A tryptophan on a loop, with tyrosines close on either side, marks this site on a ribonuclease-like protein from the turtle Emydura macquarii macquarii.

Target sequence: MAARGPRPAVLLLLSACLALASGDLWNPLHDLFRKNHLDNPKTVATNNNAYCNKMMWERLLYWTYSNTFIHDSIENINKVCTTDGKAAGPSQQESNSPFKITVCTFNPWSLSYTGASSSAKIVISCLHEVAVLYVKSVAP

The starting design is a 64-residue minibinder that meets the site with two helices.

Starting sequence: QKEKKIILEIIKQKQKQFFEMVEQMKKVAIKRGNKSFFRRLFRRFFRGFLKQIAFLIALLRRSN

Predicted complex (target, then binder):
């Protein structure tokens, strides 16, 4: 569930039971990570440029110069925080294996996004064993 | 504390992204000589940027 509108009554009840826990009751940073970076299976488009123009608009990222989408399960991504990653800085984990990604970059000459898909290791920040920040990709 | 630091890093990342966008748009506006178009495009992207920053600031104020 996300904080992008009125919360359902179910979330209100859960909030009452869990609101005194730390910020991990519901993890809005993880929700934001999923909104910005998770797309699995990869949304169908005719090419990577069409993909990026669709996704940057749908995810309300049209102001962002560059954004990366990851085409894998959130479970596999979160394993980078525990079993499938190595330390890459304070609260940062680099994945042991590559992930399929699409990088969308704004091209001000064409006034649109261009896309490039690749396979790359990802560096993320983790909080309570879930992904909360996409840092960068690293060549395999 | 750890959550607050991560939120601040996300804000810093979003600011860098926006500044890079502005720099790229300025290059095109100078070369094409179309200040009015650049101004309209900047306003649209700035509004989107501010919405994201406002969300992150709200999370920062909520952090415990």
């Amino acid at each position: 569930m996300a904080a992008r509108g009125p919360r359902p009554a179910v979330l209100l009840l859960l909030s009452a039971c869990l609101a005194l826990a730390s910020g991990d009751l519901w993890n809005p940073l993880h929700d934001l990570f999923r909104k910005n970076h998770l797309d699995n299976p990869k949304t169908v488009a005719t090419n990577n440029n069409a993909y990026c123009n669709k996704m940057m608009w749908e995810r309300l990222l049209y102001w962002t110069y560059s954004n990366t989408f990851i085409h894998d399960s959130i479970e596999n991504i979160n394993k980078v925080c525990t079993t499938d990653g190595k330390a890459a800085g304070p609260s940062q984990q680099e994945s042991n294996s590559p992930f399929k990604i699409t990088v969308c970059t704004f091209n001000p000459w064409s006034l649109s996004y261009t896309g490039a898909s690749s396979s790359a290791k990802i560096v993320i920040s983790c909080l309570h064993e879930v992904a909360v920040l996409y840092v960068k990709s690293v060549a395999p | 504390q750890k959550e607050k630091k991560i939120i601040l890093e996300i804000i810093k990342q979003k600011q860098k992204q926006f500044f890079e966008m502005v720099e790229q748009m300025k290059k095109v506006a100078i070369k094409r000589g179309n200040k009015s178009f650049f101004r309209r495009l900047f306003r649209r992207f700035f509004r989107g940027f501010l919405k994201q920053i406002a969300f992150l600031i709200a999370l920062l104020r909520r952090s415990n």

That tryptophan is the target's W63. Each variant below makes one substitution in the working design, meaning the best binder so far, and is compared with it. Every structure and outcome reflects a computer prediction of the interface, with nothing measured in a laboratory.

## Position 37

What does F37I do in helix 2?

Result: The variant ranks worse. Isoleucine touches target L111 as phenylalanine did, but binder Q17 loses its hydrogen bond to target Y65 and its packing against S66, while binder R44 gains target Y62. The smaller side chain may shift how the binder sits.

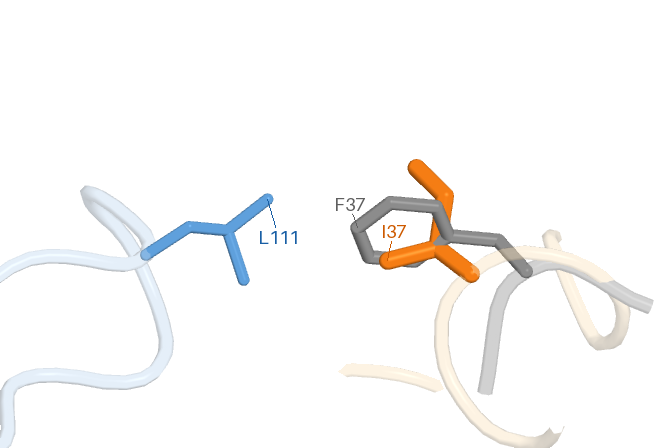
F37I beside target L111, with the old side chain gray, the new one orange and target residues blue. The close-ups each come from a single predicted structure, whose polar contacts are dashed; the description keeps to bonds found in a majority of the models.

## Position 17

How does Q17Y fare in helix 1?

Result: The modelled interaction gets much weaker. Glutamine hydrogen-bonds to the backbone of target Y65 and S66, whereas tyrosine finds no stable partner. Binder K2, Q13 and E20 also lose contacts, suggesting that the bulky ring displaces the helix.

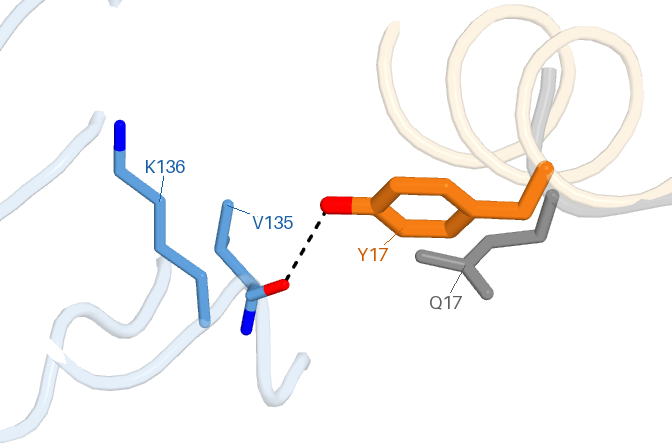
Q17Y with target V135 and K136, the old binder superimposed on the new pose.

## Position 48

What follows from G48P in helix 2?

Result: It ranks better and becomes the working design. Glycine only grazes target W63, while proline rests against Y62 and W63. Binder M21 also gains target W63, and binder Q52 gains target L32. Proline often disrupts helices, but here its ring probably gives the aromatic side chains a useful nonpolar surface.

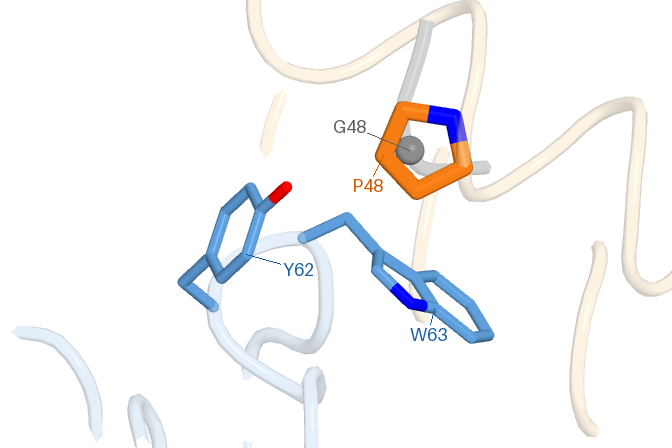
G48P with target Y62 and W63.

## Position 45

What happens with F45I, a turn earlier in helix 2?

Result: The modelled interaction gets stronger, and F45I joins G48P in the working design. Isoleucine keeps phenylalanine's contacts with target Y62 and W63, and binder M25 now reaches target F106. A somewhat smaller side chain may let its neighbours settle closer.

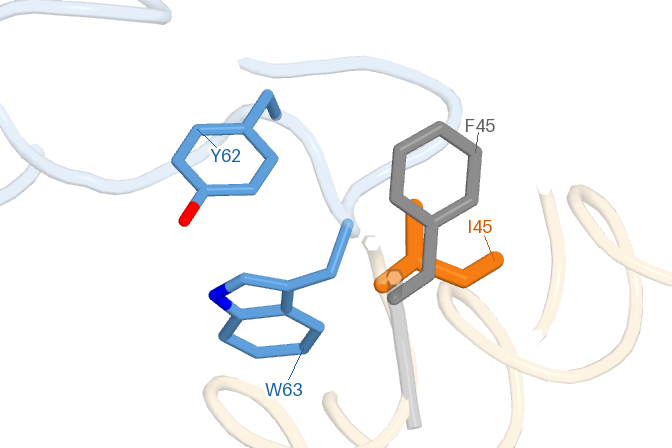
F45I with target Y62 and W63.

## Position 21

How does M21E in helix 1 compare?

Result: It ranks far worse. Methionine lies against target W63, T64 and F106. Glutamate leaves them to touch Y65 and hydrogen-bond to its backbone. That bond apparently cannot repay the lost packing and the cost of putting a charge in largely nonpolar surroundings.

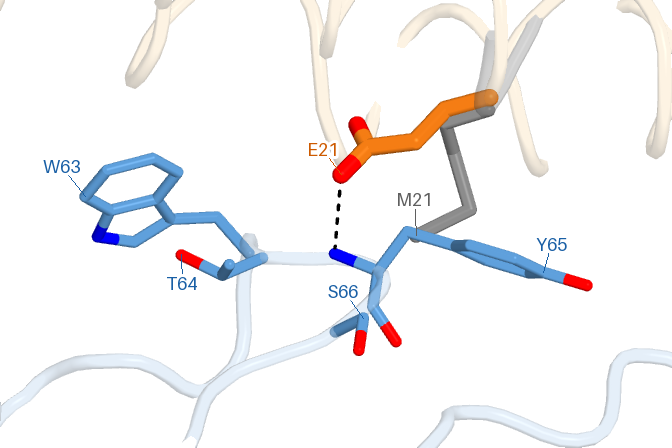
M21E with target W63, T64, Y65 and S66, the old binder superimposed on the new pose.

## Position 31

What does K31A do late in helix 1?

Result: The ranking is about the same, and K31 stays. Alanine still touches target W109, so lysine's length and charge seem to add little.

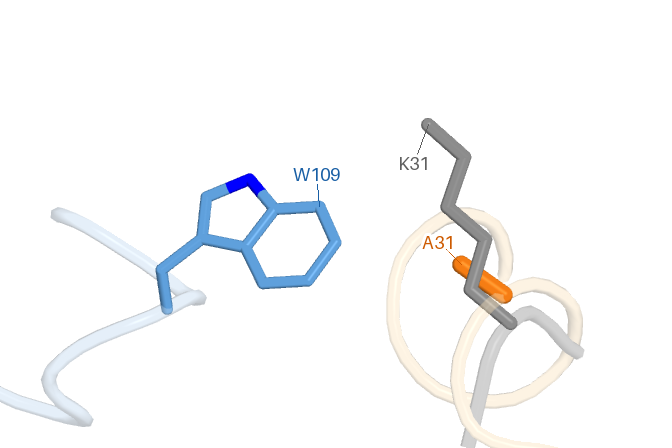
K31A beside target W109.

## Position 17 revisited

How does Q17Y fare with P48 and I45 in place?

Result: The modelled interaction gets weaker. Glutamine touches target T64 and hydrogen-bonds to the backbone of Y65 and S66. Tyrosine bonds only through its own backbone, to Y65. Its ring seems unable to stand in for the glutamine amide in either setting.

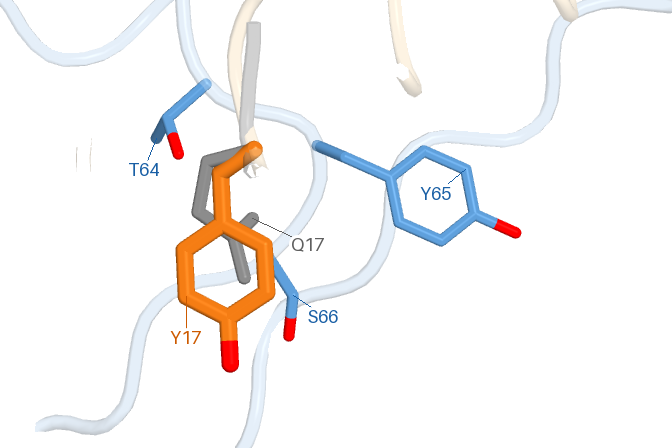
Q17Y with target T64, Y65 and S66.

## Position 14

What comes of K14N in helix 1?

Result: The variant ranks about level and is not adopted. Asparagine meets target W63 as lysine does, which suggests that this contact needs no positive charge.

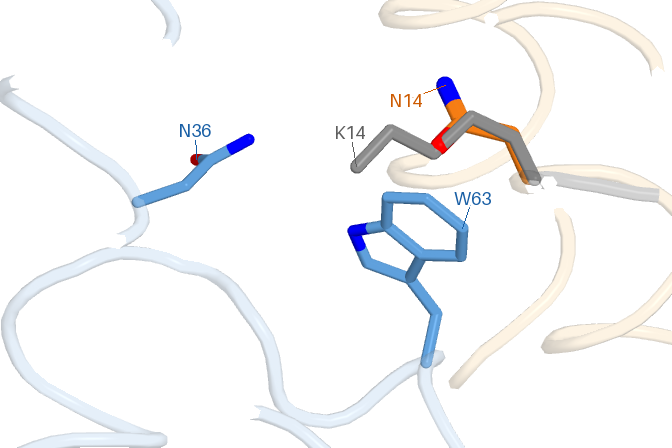
K14N with target N36 and W63.

## Position 44

What is the effect of R44I in helix 2?

Result: The modelled interaction hardly changes, so R44 remains. Arginine only brushes target Y62, while isoleucine sits against it and binder K2 gains target L127. The added contacts bring no clear benefit.

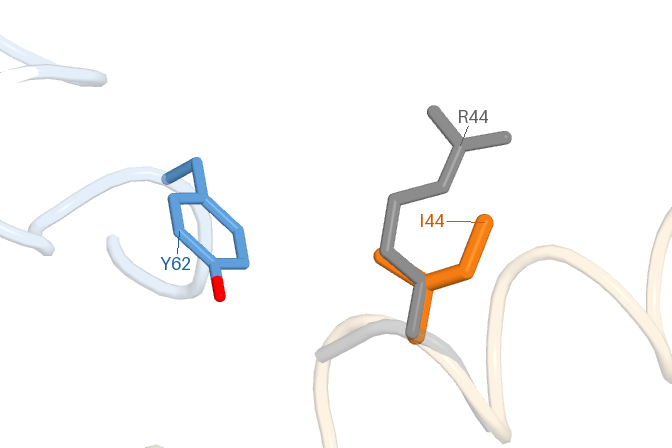
R44I beside target Y62.

## Position 3

How does E3F perform at the start of helix 1?

Result: It ranks much the same and is set aside. Phenylalanine keeps glutamate's contact with target L127 and adds L29, which binder I10 also reaches. Extra packing at this end of the interface may count for little.

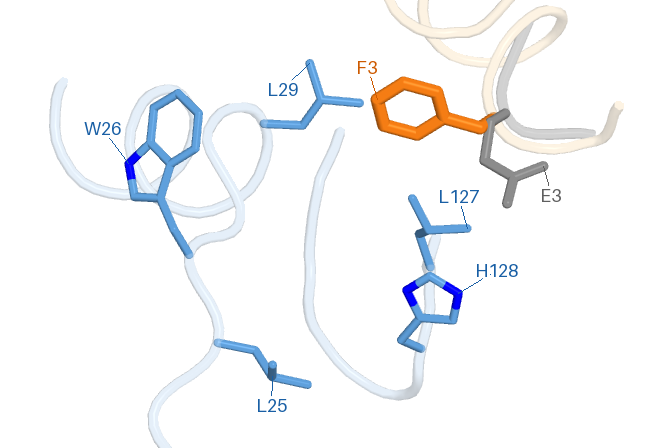
E3F with target L25, W26, L29, L127 and H128.

## Position 45 revisited

What does I45V do in helix 2?

Result: The variant ranks worse. Valine, one carbon smaller, keeps target W63 but loses Y62. Binder K14, M21 and M25 lose target W63, T64 and F106 respectively, although binder L41 and R44 gain contacts. Isoleucine appears to offer the best fit, between bulky phenylalanine and short valine.

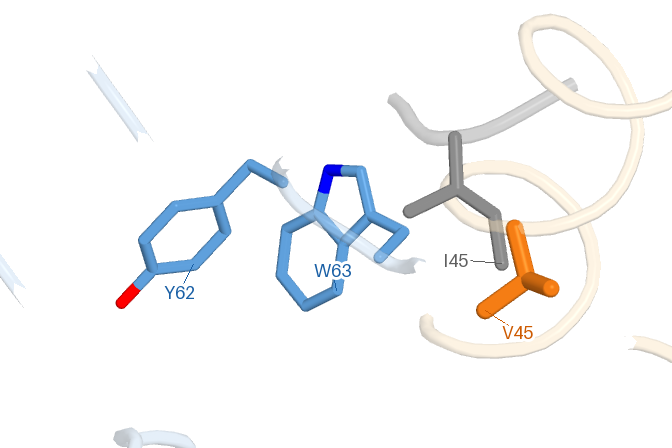
I45V with target Y62 and W63.

## Position 24

Where does Q24N in helix 1 rank?

Result: It ranks alongside the working design, which keeps Q24. The shorter amide still lies against target Y65 and P108, so either length seems adequate.

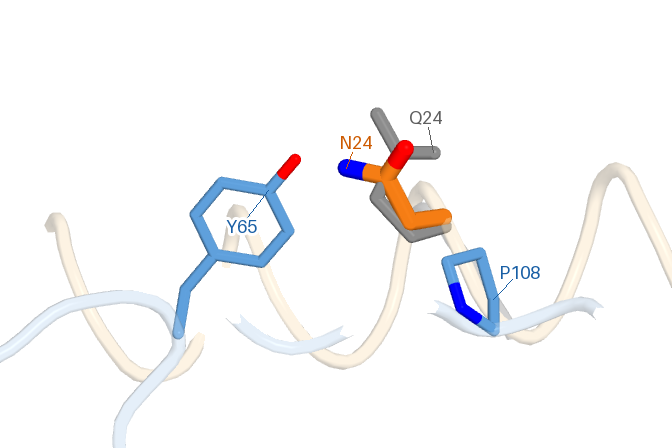
Q24N with target Y65 and P108.

## Position 3 revisited

What about E3I in helix 1?

Result: Predicted strength is essentially unchanged, and E3 stays. Isoleucine adds target L25 and L29 to the existing L127 contact, and binder K2 and R62 also reach the target. As with phenylalanine, more hydrophobic contact here does not lift the ranking.

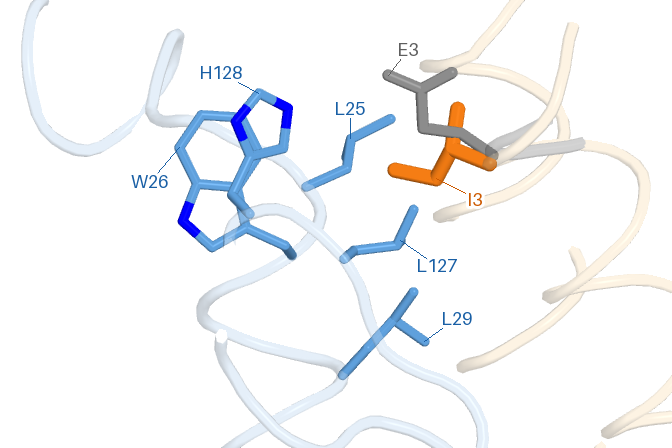
E3I with target L25, W26, L29, L127 and H128.

## Position 44 revisited

How does R44K in helix 2 compare?

Result: The ranking holds steady, and R44 is retained. Lysine keeps the positive charge and, like arginine, only skims target Y62. Together with R44I, this points to a tolerant position.

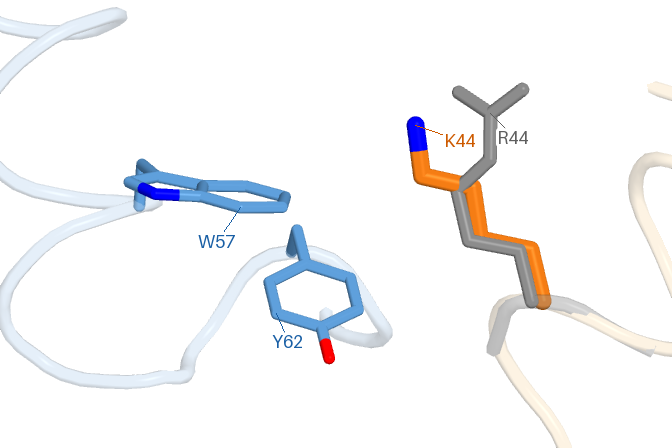
R44K with target W57 and Y62.

## Position 14 revisited

What happens with K14L in helix 1?

Result: The modelled interaction is about as strong, and K14 remains. Leucine takes over lysine's contact with target W63, and binder Q17 adds a hydrogen bond from its backbone to that of target Y65. Charged, polar and nonpolar side chains all seem to serve here.

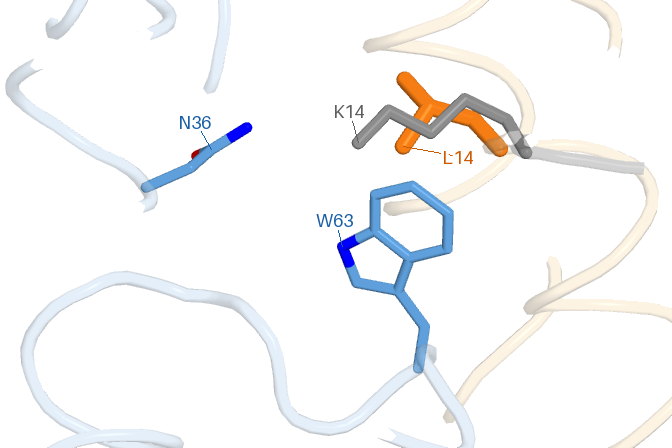
K14L with target N36 and W63.

## Position 59

What does L59I do near the end of helix 2?

Result: It makes little difference and is not carried forward. Either isomer rests on target P28 and L29, so the placement of the branch appears unimportant.

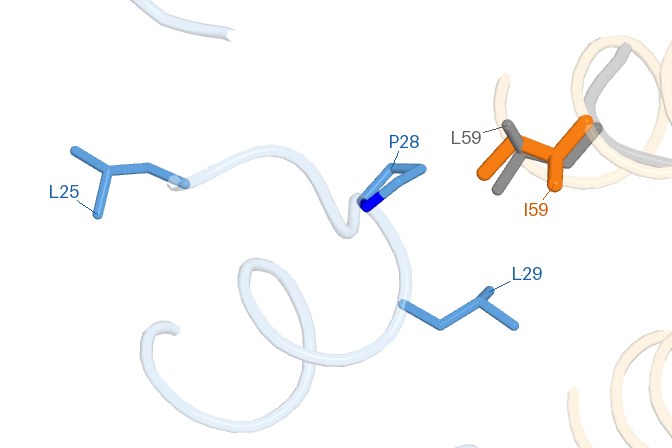
L59I with target L25, P28 and L29.

## Position 7

How does I7T fare in helix 1?

Result: It ranks about the same, leaving I7 in place. Isoleucine presses against target L29, which threonine scarcely reaches. Binder I10 picks up target L29 and binder K2 gains target L127, perhaps offsetting the loss.

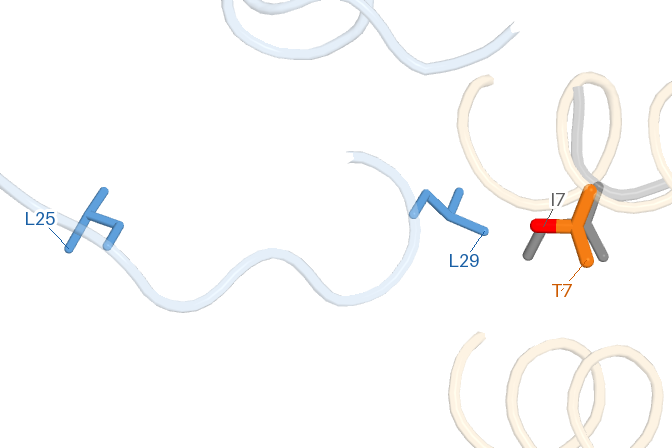
I7T with target L25 and L29.

## Position 49

What is the effect of F49Y in helix 2?

Result: The modelled interaction gets much weaker. Phenylalanine lies against target W63, but tyrosine holds no lasting contact. Binder K14, M21 and I45 lose target W63, T64 and Y62 respectively, while binder M25 and R44 move onto W63. The added hydroxyl probably fits poorly in this nonpolar cluster and forces it to rearrange.

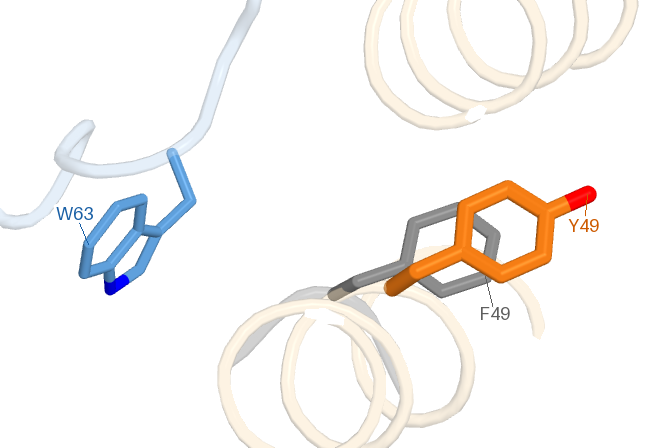
F49Y with target W63.

## The final design

The best design carries G48P and F45I. It ranks far better than the start, and its interface is predicted with confidence.

Final sequence: QKEKKIILEIIKQKQKQFFEMVEQMKKVAIKRGNKSFFRRLFRRIFRPFLKQIAFLIALLRRSN

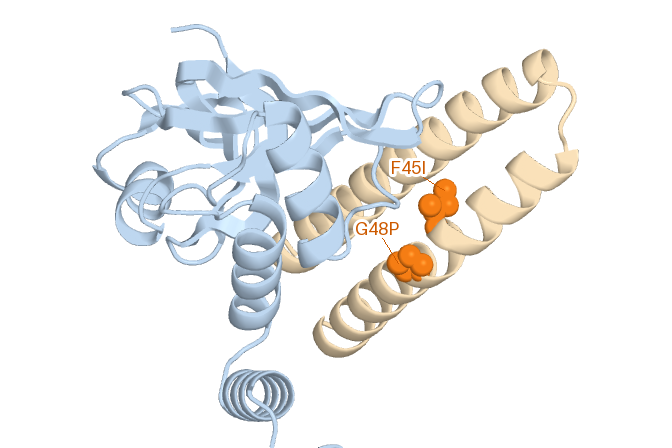
The final complex, with the target pale blue, the binder pale orange and the side chains from F45I and G48P as orange spheres.

## What does this target want from a binder?

The predictions favor closely fitted nonpolar side chains around target Y62, W63 and F106: methionine at binder position 21, isoleucine at 45, proline at 48 and phenylalanine at 49. They also favor glutamine at 17, hydrogen-bonded to the backbone of target Y65 and S66, and phenylalanine over isoleucine at 37, beside target L111.

Binder positions 3, 7, 14, 24, 31, 44 and 59 tolerate the substitutions tried, with no clear gain even where contacts are added. Binder Q13 and R32 hydrogen-bond to the target backbone, but their importance is untested.

The predictions argue against glutamate at 21, tyrosine at 17 or 49, and shortening 45 to valine. Close to target W63, even one hydroxyl or one carbon can change the modelled interaction.